# Side-chain changes in a nanobody against a barstar-like protein

The target is a bacterial protein containing a barstar domain, named for the inhibitor of the ribonuclease barnase. The site is a patch of helices and adjoining loops that mixes charged and hydrophobic side chains.

Target sequence: MRTIVVDCDTVQTEADFWSAYVTAAEPEGAAYFGRNLDAFWDGLNGGPGWPGECELKLVNTQSLHPLRDGQFVQALRDIASRSTFVKVTLE

Starting nanobody sequence: QLQLVETGGGLVKPGGSLRLSCVVSGFSVGLPMMAWVRQAPGKELEWVSSISYFEGNIYYEDSVKGRFTISTDNAKNTLYLQMSSLKPEDTAVYYCARAYGGRDGYEFVHWGQGTQVTVSS

Predicted starting complex, target first:
């Protein structure tokens, strides 16, 4: 099982996060990936944005705290807690 | 292999209420982006309401705001539409749909068979 690292250090917007994900993971169907949290969940379950079965490590996630007053990173934690085909960790 | 099955339609008098259900099976682990769409006799499909689970957004078409409530129960993979204060103009076949977020917004990809709602005295 491979590990994909998404470095959040320079992320300032949600668009920056989605670009960082797409760059790091080179997911299947990236052109059709909706770049939102529901689309990300679909991708982690085999839809557009699918990174393959892997460990997806989101690092430097303190940079995400300003997004939606902390609700964006909390949604990612919820997704990580539910994901099965892709092991998602936040650091 | 995604299957969407609507139930709960029927005949109801003006001012009445109905609750539509849509059970999703086959693929989804959760219901991230779902919608209700309706088609009145002789008319085009009309979007009614959408819910995005992880984004946390709920939207309604103007004519149903305050009367219809969309919700999900992810433990049961079920989408609901609670309809109240029903009017004859709400008469339609109601479909649940699974949408995917694309670069140009939502695209409805999977549809149920529909359930008939008839509002008549």
């Amino acid at each position: 099982m491979r590990t994909i690292v998404v470095d959040c250090d320079t992320v300032q917007t949600e668009a920056d996060f989605w670009s960082a994900y797409v760059t790091a993971a080179e997911p299947e169907g990236a052109a059709y990936f909706g770049r939102n949290l529901d689309a990300f969940w679909d991708g982690l379950n085999g839809g557009p944005g699918w990174p393959g079965e892997c460990e997806l490590k989101l690092v430097n996630t303190q940079s995400l705290h300003p997004l939606r007053d902390g609700q964006f990173v909390q949604a990612l934690r919820d997704i990580a807690s539910r994901s099965t085909f892709v092991k998602v960790t936040l650091e | 292999q995604l299957q969407l099955v609507e139930t709960g339609g029927g005949l109801v008098k003006p001012g009445g209420s109905l609750r539509l259900s849509c059970v999703v099976s086959g693929f989804s682990v959760g219901l991230p982006m779902m919608a209700w769409v309706r088609q009145a006799p002789g008319k085009e499909l009309e979007w009614v309401s959408s819910i995005s689970y992880f984004e946390g957004n709920i939207y309604y078409e103007d004519s149903v705001k305050g009367r219809f409530t969309i919700s999900t129960d992810n433990a049961k993979n079920t989408l609901y539409l609670q309809m109240s204060s029903l009017k004859p103009e709400d008469t339609a076949v109601y479909y649940c749909a699974r949408a995917y977020g694309g670069r140009d917004g939502y695209e409805f990809v999977h549809w149920g068979q529909g359930t008939q709602v008839t509002v008549s005295s």

All structures and binding outcomes here come from computer prediction, and none is measured. Residues are numbered sequentially along each chain, not by an antibody scheme. Each mutant makes one change to the template, the best nanobody so far, and replaces it only by improving on it.

## Pro32 to Met

Pro32, in the binder's CDR1 loop, rests against the target's Asp38 and Trp41. Does changing it to Met improve recognition of the target?

No, predicted recognition is far worse. The mutant cannot be placed reliably on the target, so its contacts are unknown. Proline's compact ring may shape the loop in a way that a long, flexible side chain cannot.

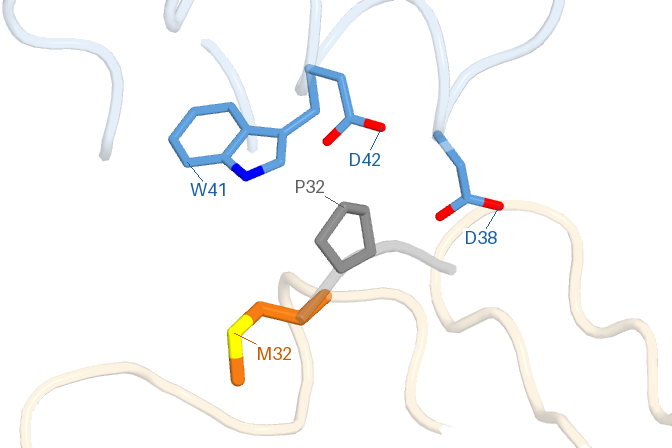
Pro32 to Met, with the old side chain in gray, the new one in orange and target residues Asp38, Trp41 and Asp42 in blue. The close-ups each come from a single predicted structure, whose polar contacts are dashed; some don't hold up in repeat predictions, and the text doesn't count them.

## Pro32 to Arg

The same proline, lying on target Asp38 and Trp41, becomes Arg. Is it true that the binder no longer binds as well as the template?

True, it is predicted to bind far less well, with no dependable binding geometry. A positive charge might seem suited to the nearby aspartates, but the shared result with Met suggests that proline's small size or rigidity matters more.

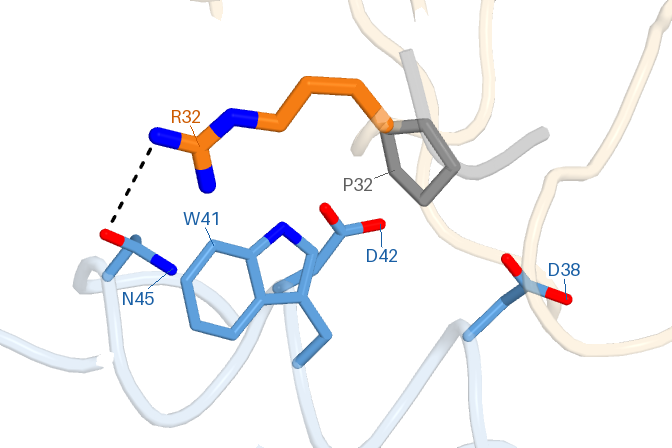
Pro32 to Arg, with target Asp38, Trp41, Asp42 and Asn45.

## Tyr53 to Arg

Tyr53 in CDR2 leans on and hydrogen-bonds to target Arg82, while its backbone bonds to target Asp38. Would you expect Arg here to help the binder engage?

No, it should hinder engagement greatly. No clear arrangement of the complex emerges, but a plausible cause is that an aromatic partner for Arg82 gives way to a repelling positive charge.

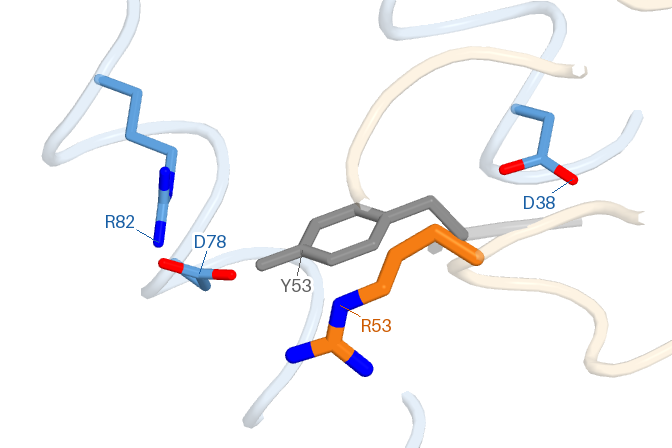
Tyr53 to Arg, with target Asp38, Asp78 and Arg82.

## Phe54 to Val

Phe54 in CDR2 nestles among target Leu37, Asp38, Trp41, Ile79 and Arg82, and its backbone hydrogen-bonds to Asp38. Does a Val mutant retain, exceed or fall short of the template's binding?

It falls far short in the prediction, and its position on the target is uncertain. Valine is hydrophobic too, but probably too short to fill the space the ring occupies.

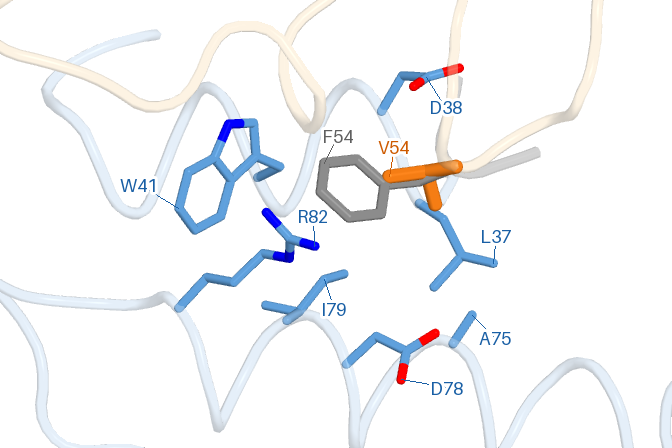
Phe54 to Val, with target residues including Leu37, Trp41, Ile79 and Arg82.

## Gly101 to Ser

Gly101 in CDR3 only grazes target Gly34 and Ala39. Does a mutant with Ser here bind more tightly than the template?

Yes, it is predicted to bind more tightly, and it becomes the template. Ser101 hydrogen-bonds to target Asn36 and sits against Ala39, while the binder's Arg103 gains a backbone-to-backbone hydrogen bond with target Tyr32. The small hydroxyl side chain seems to reach a polar partner without crowding the loop.

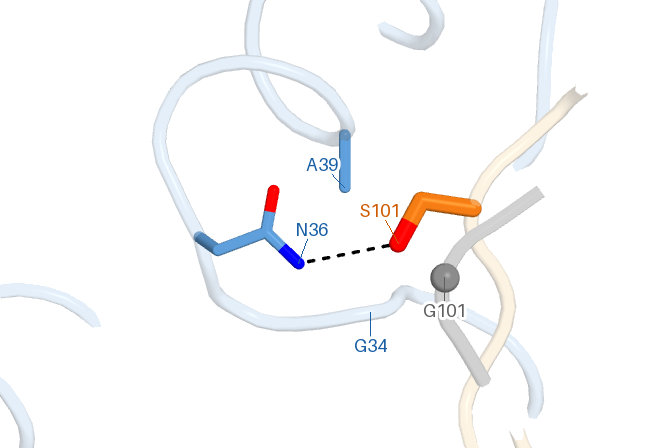
Gly101 to Ser, with target Gly34, Asn36 and Ala39.

## Ser28 to Ile

Ser28 in CDR1 makes only glancing contact with target Asn45. Does Ile at this position confer better recognition?

No, modelled recognition is about the same, and Ser28 stays. Ile28 has no consistent contact with the target, so the added hydrophobic surface probably has nothing to bury itself against.

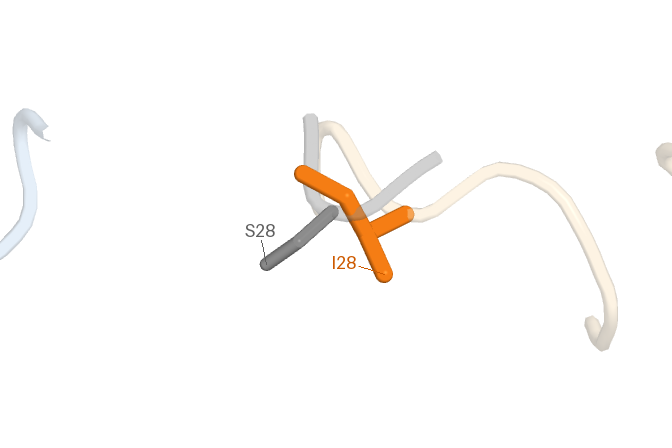
Ser28 to Ile, with no target residue near enough to be drawn.

## Glu55 to Ser

Glu55 in CDR2 lies along target Asn36, Leu37 and the like-charged Asp38. It forms a salt bridge with target Arg68 and hydrogen-bonds to the backbone of Leu37, while its own backbone bonds to Asp38 and Arg68. True or false: with Ser here, the binder no longer matches the template?

True, computed binding is far weaker, and the mutant has no trustworthy placement. Serine removes the like-charge pairing, but presumably loses much more by lacking the charge and reach for Arg68.

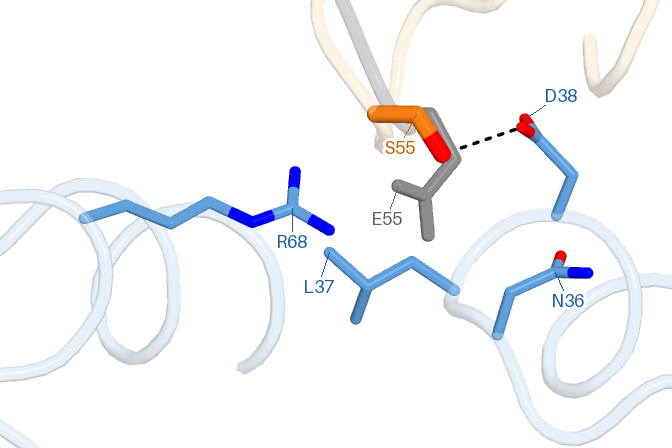
Glu55 to Ser, with target Asn36, Leu37, Asp38 and Arg68.

## Glu55 to Asp

Glu55, which links target Arg68 and the backbone of Leu37, becomes Asp, an acid shorter by one carbon. Would you expect this to help engagement?

No, it should hinder engagement severely. The prediction settles on no convincing complex. Charge alone is apparently insufficient, and glutamate's length may be what positions it well.

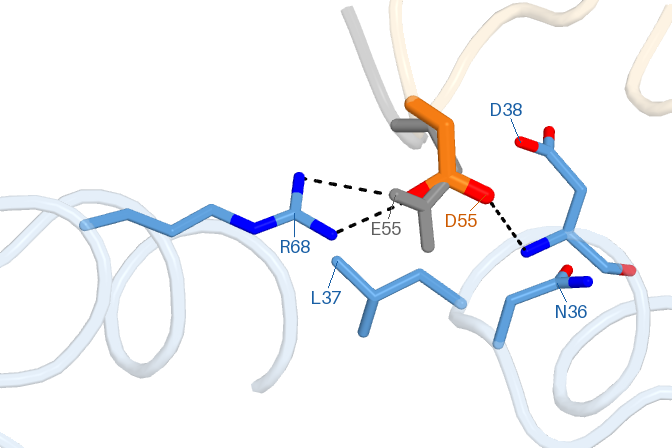
Glu55 to Asp, with target Asn36, Leu37, Asp38 and Arg68.

## Gly102 to Ile

Gly102 in CDR3 brushes target Tyr32 and Gly34. With Ile in its place, does binding match, exceed or fall short of the template's?

Predicted binding far exceeds it, and the change is carried forward. Ile102 itself only skims Tyr32, Gly34 and Pro48, so its own contacts do not explain the gain. Elsewhere, binder Tyr100 now meets target Gly47 and Pro48, and Ser101 meets target Asp38. In CDR1, Val29 loses its backbone hydrogen bond to target Trp41, and Pro32 leaves Asp38 and Trp41. Replacing a flexible glycine may steady CDR3 and shift how the binder sits.

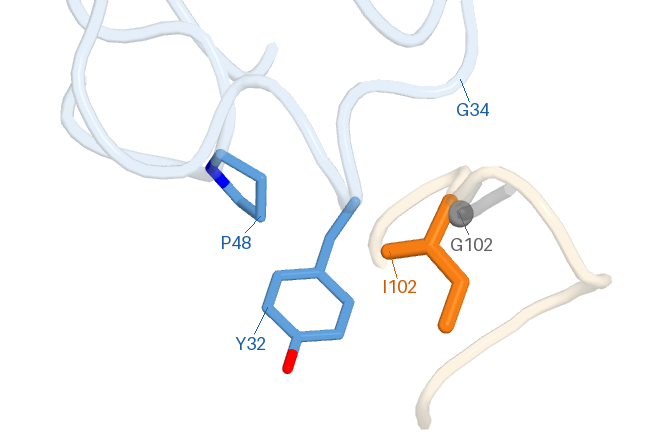
Gly102 to Ile, with target Tyr32, Gly34 and Pro48.

## Glu55 to Asp alongside Ile102

In this template, Glu55 still lies along target Asn36, Leu37 and Asp38 and pairs with Arg68. Does the Asp mutant bind more tightly in this setting?

No, predicted binding is weaker, and Glu55 stays. Asp55 keeps the salt bridge and hydrogen-bonds to the backbones of Leu37 and Asp38, but it loses touch with Asn36 and brings its charge close to that of Asp38. The shorter acid may pay for its bonds with repulsion.

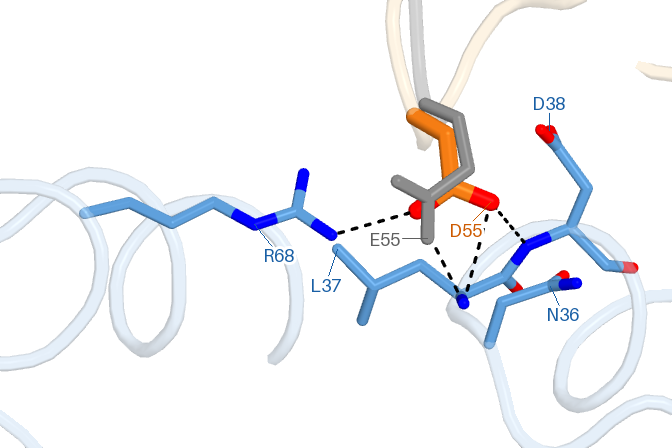
Glu55 to Asp, shown beside target Asn36, Leu37, Asp38 and Arg68.

## Met33 to Val

Met33 in CDR1 has only faint contact with target Asp38. Does changing it to Val improve recognition?

Yes, computed recognition improves greatly, and this mutant becomes the template. Val33 settles against Asp38, although the binder's Arg98 loses its salt bridge with target Asp42. A compact, branched side chain may fit here better than flexible methionine, but the contacts alone hardly account for so large a gain.

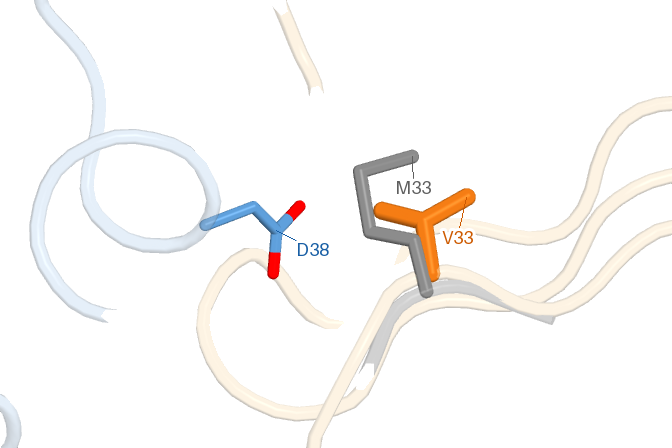
Met33 to Val, with target Asp38.

## Ser101 to Phe

Ser101 in CDR3 hydrogen-bonds to target Asn36, touches Asp38 and Ala39, and bonds through its backbone to Asp42. Is it true that a Phe mutant no longer binds as well as the template?

True, it is expected to bind less well. Phe101 keeps the backbone bond and lies against Asn36 and Asp38, but the hydrogen bond to Asn36 and the contact with Ala39 are gone. A bulky nonpolar ring seems ill suited to this polar spot.

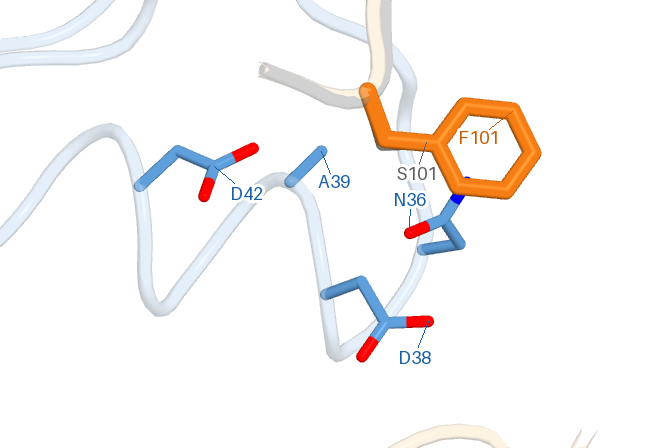
Ser101 to Phe, with target Asn36, Asp38, Ala39 and Asp42.

## Phe54 to Trp

Phe54 in CDR2 now sits among target Leu37, Trp41, Asp78, Ile79 and Arg82. Would you expect the larger Trp to help the binder engage?

No, modelled engagement seems unaffected, and Phe54 stays. Trp54 keeps those neighbors and also presses on target Asp38, while binder Glu55 loses its backbone hydrogen bond to that residue. The pocket appears to accept either ring, with gain and loss perhaps cancelling.

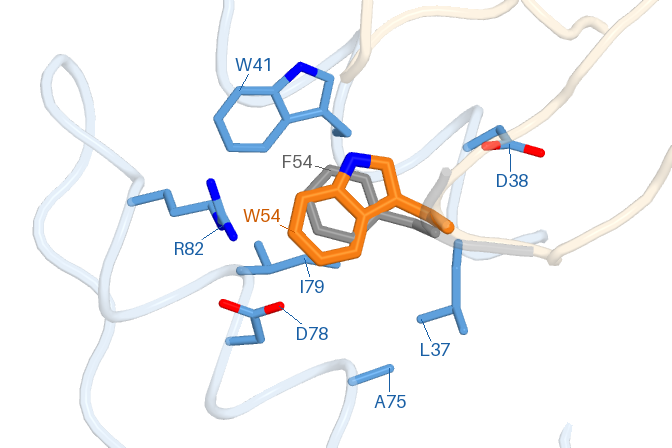
Phe54 to Trp, with target residues including Leu37, Asp38, Trp41, Ile79 and Arg82.

## Ser101 to Tyr

Binder Ser101, hydrogen-bonded to target Asn36 and touching Asp38 and Ala39, becomes Tyr. Does this mutant retain, exceed or fall short of the template's binding?

Its predicted binding falls short. Like Phe, Tyr101 rests on Asn36 and Asp38 and keeps the backbone bond to target Asp42, but gives up the Asn36 hydrogen bond and the Ala39 contact. Its hydroxyl probably sits too far out to stand in for serine's.

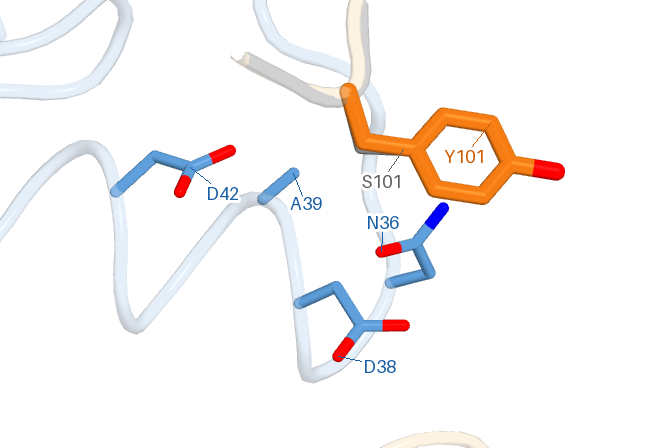
Ser101 to Tyr, with target Asn36, Asp38, Ala39 and Asp42.

## Tyr100 to Phe

Tyr100 in CDR3 lies across target Asp42, Gly47 and Pro48. Does the Phe mutant bind more tightly than the template?

No, computed binding is essentially unchanged, and Tyr100 stays. Phe100 touches the same residues, which suggests that the ring does the work and the hydroxyl adds little.

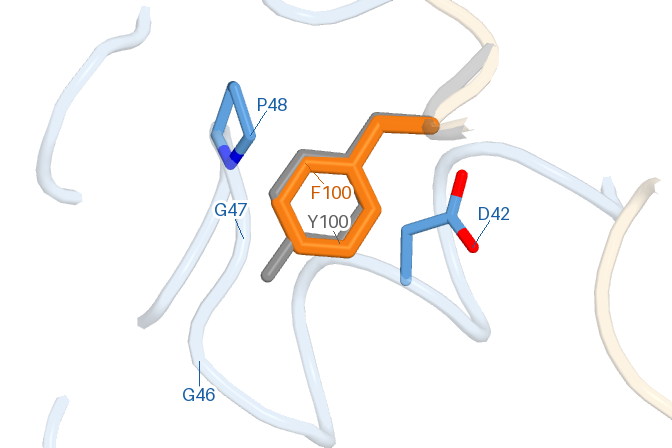
Tyr100 to Phe, with target Asp42, Gly46, Gly47 and Pro48.

## Arg103 to Met

Arg103 in CDR3 hydrogen-bonds to the backbone of target Ala31, rests on target Tyr32 and pairs with it backbone to backbone. Does Met here confer improved recognition?

No, predicted recognition is about the same, and Arg103 stays. Met103 loses the bond to Ala31 but preserves the interactions with Tyr32. The backbone and a long side chain seem to matter more than the charge.

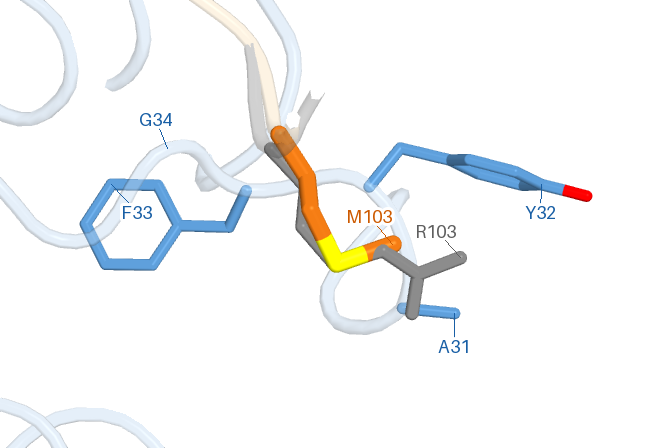
Arg103 to Met, with target Ala31, Tyr32, Phe33 and Gly34.

## Ala99 to Tyr

Ala99 in CDR3 scarcely reaches target Asp42. True or false: with Tyr here, the binder no longer binds as well as the template?

True, modelled binding is weaker. Tyr99 still only grazes Asp42, but contacts shift elsewhere. Binder Leu31 leaves target Trp41 and Arg82, and binder Pro32 returns to Asp38 and Trp41. Binder Tyr53 trades its hydrogen bond to target Asp78 for a backbone bond to Asp38. The added bulk may nudge neighboring loops into a less favorable arrangement.

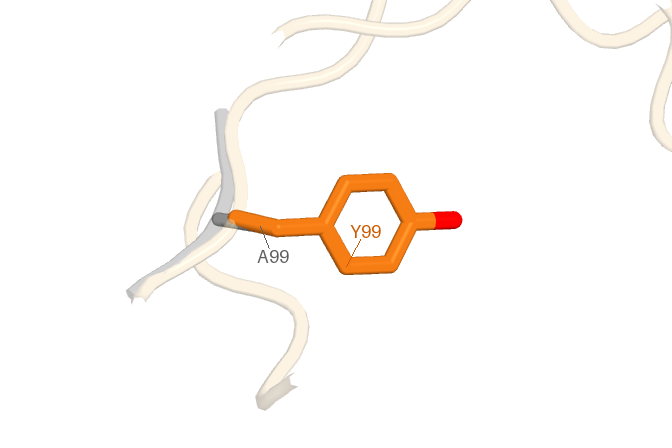
Ala99 to Tyr, with no target residue near enough to be drawn.

## Gly101 to Ser, Gly102 to Ile and Met33 to Val together

The best design carries these three changes and is predicted to bind far better than the starting nanobody, with a confidently modelled interface.

Its sequence: QLQLVETGGGLVKPGGSLRLSCVVSGFSVGLPVMAWVRQAPGKELEWVSSISYFEGNIYYEDSVKGRFTISTDNAKNTLYLQMSSLKPEDTAVYYCARAYSIRDGYEFVHWGQGTQVTVSS

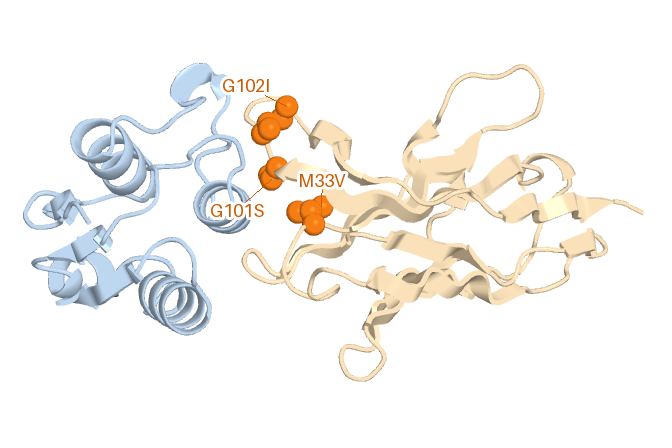
The whole complex, with the target in pale blue, the binder in pale orange and the changed side chains Val33, Ser101 and Ile102 as orange spheres.

## What does this target want from a binder?

The predictions favor an interface anchored by CDR2. Position 54 needs a large aromatic, Phe or Trp, in the pocket around target Leu37, Trp41 and Ile79. Tyr53 supplies hydrogen bonds to target Asp78 and Arg82, and Glu55 has both the charge and the length to suit target Arg68 and the Leu37 backbone. Beside them, binder Ser52 hydrogen-bonds to target Asp38.

In CDR3, the predictions favor small, polar Ser at 101 facing target Asn36, and Ile over Gly at 102. Either Tyr or Phe serves at 100 against target Gly47 and Pro48, and either Arg or Met at 103 against target Tyr32. In CDR1, they favor compact Val at 33 beside target Asp38, with Leu31 resting on target Trp41 and Arg82. Pro is preferred at 32, though its alternatives are tried only in the starting design.

The changes to avoid, by these predictions, are long side chains at 32, Arg at 53, a small side chain at 54, a shorter one at 55 even if it is acidic, and bulky rings at 99 or 101.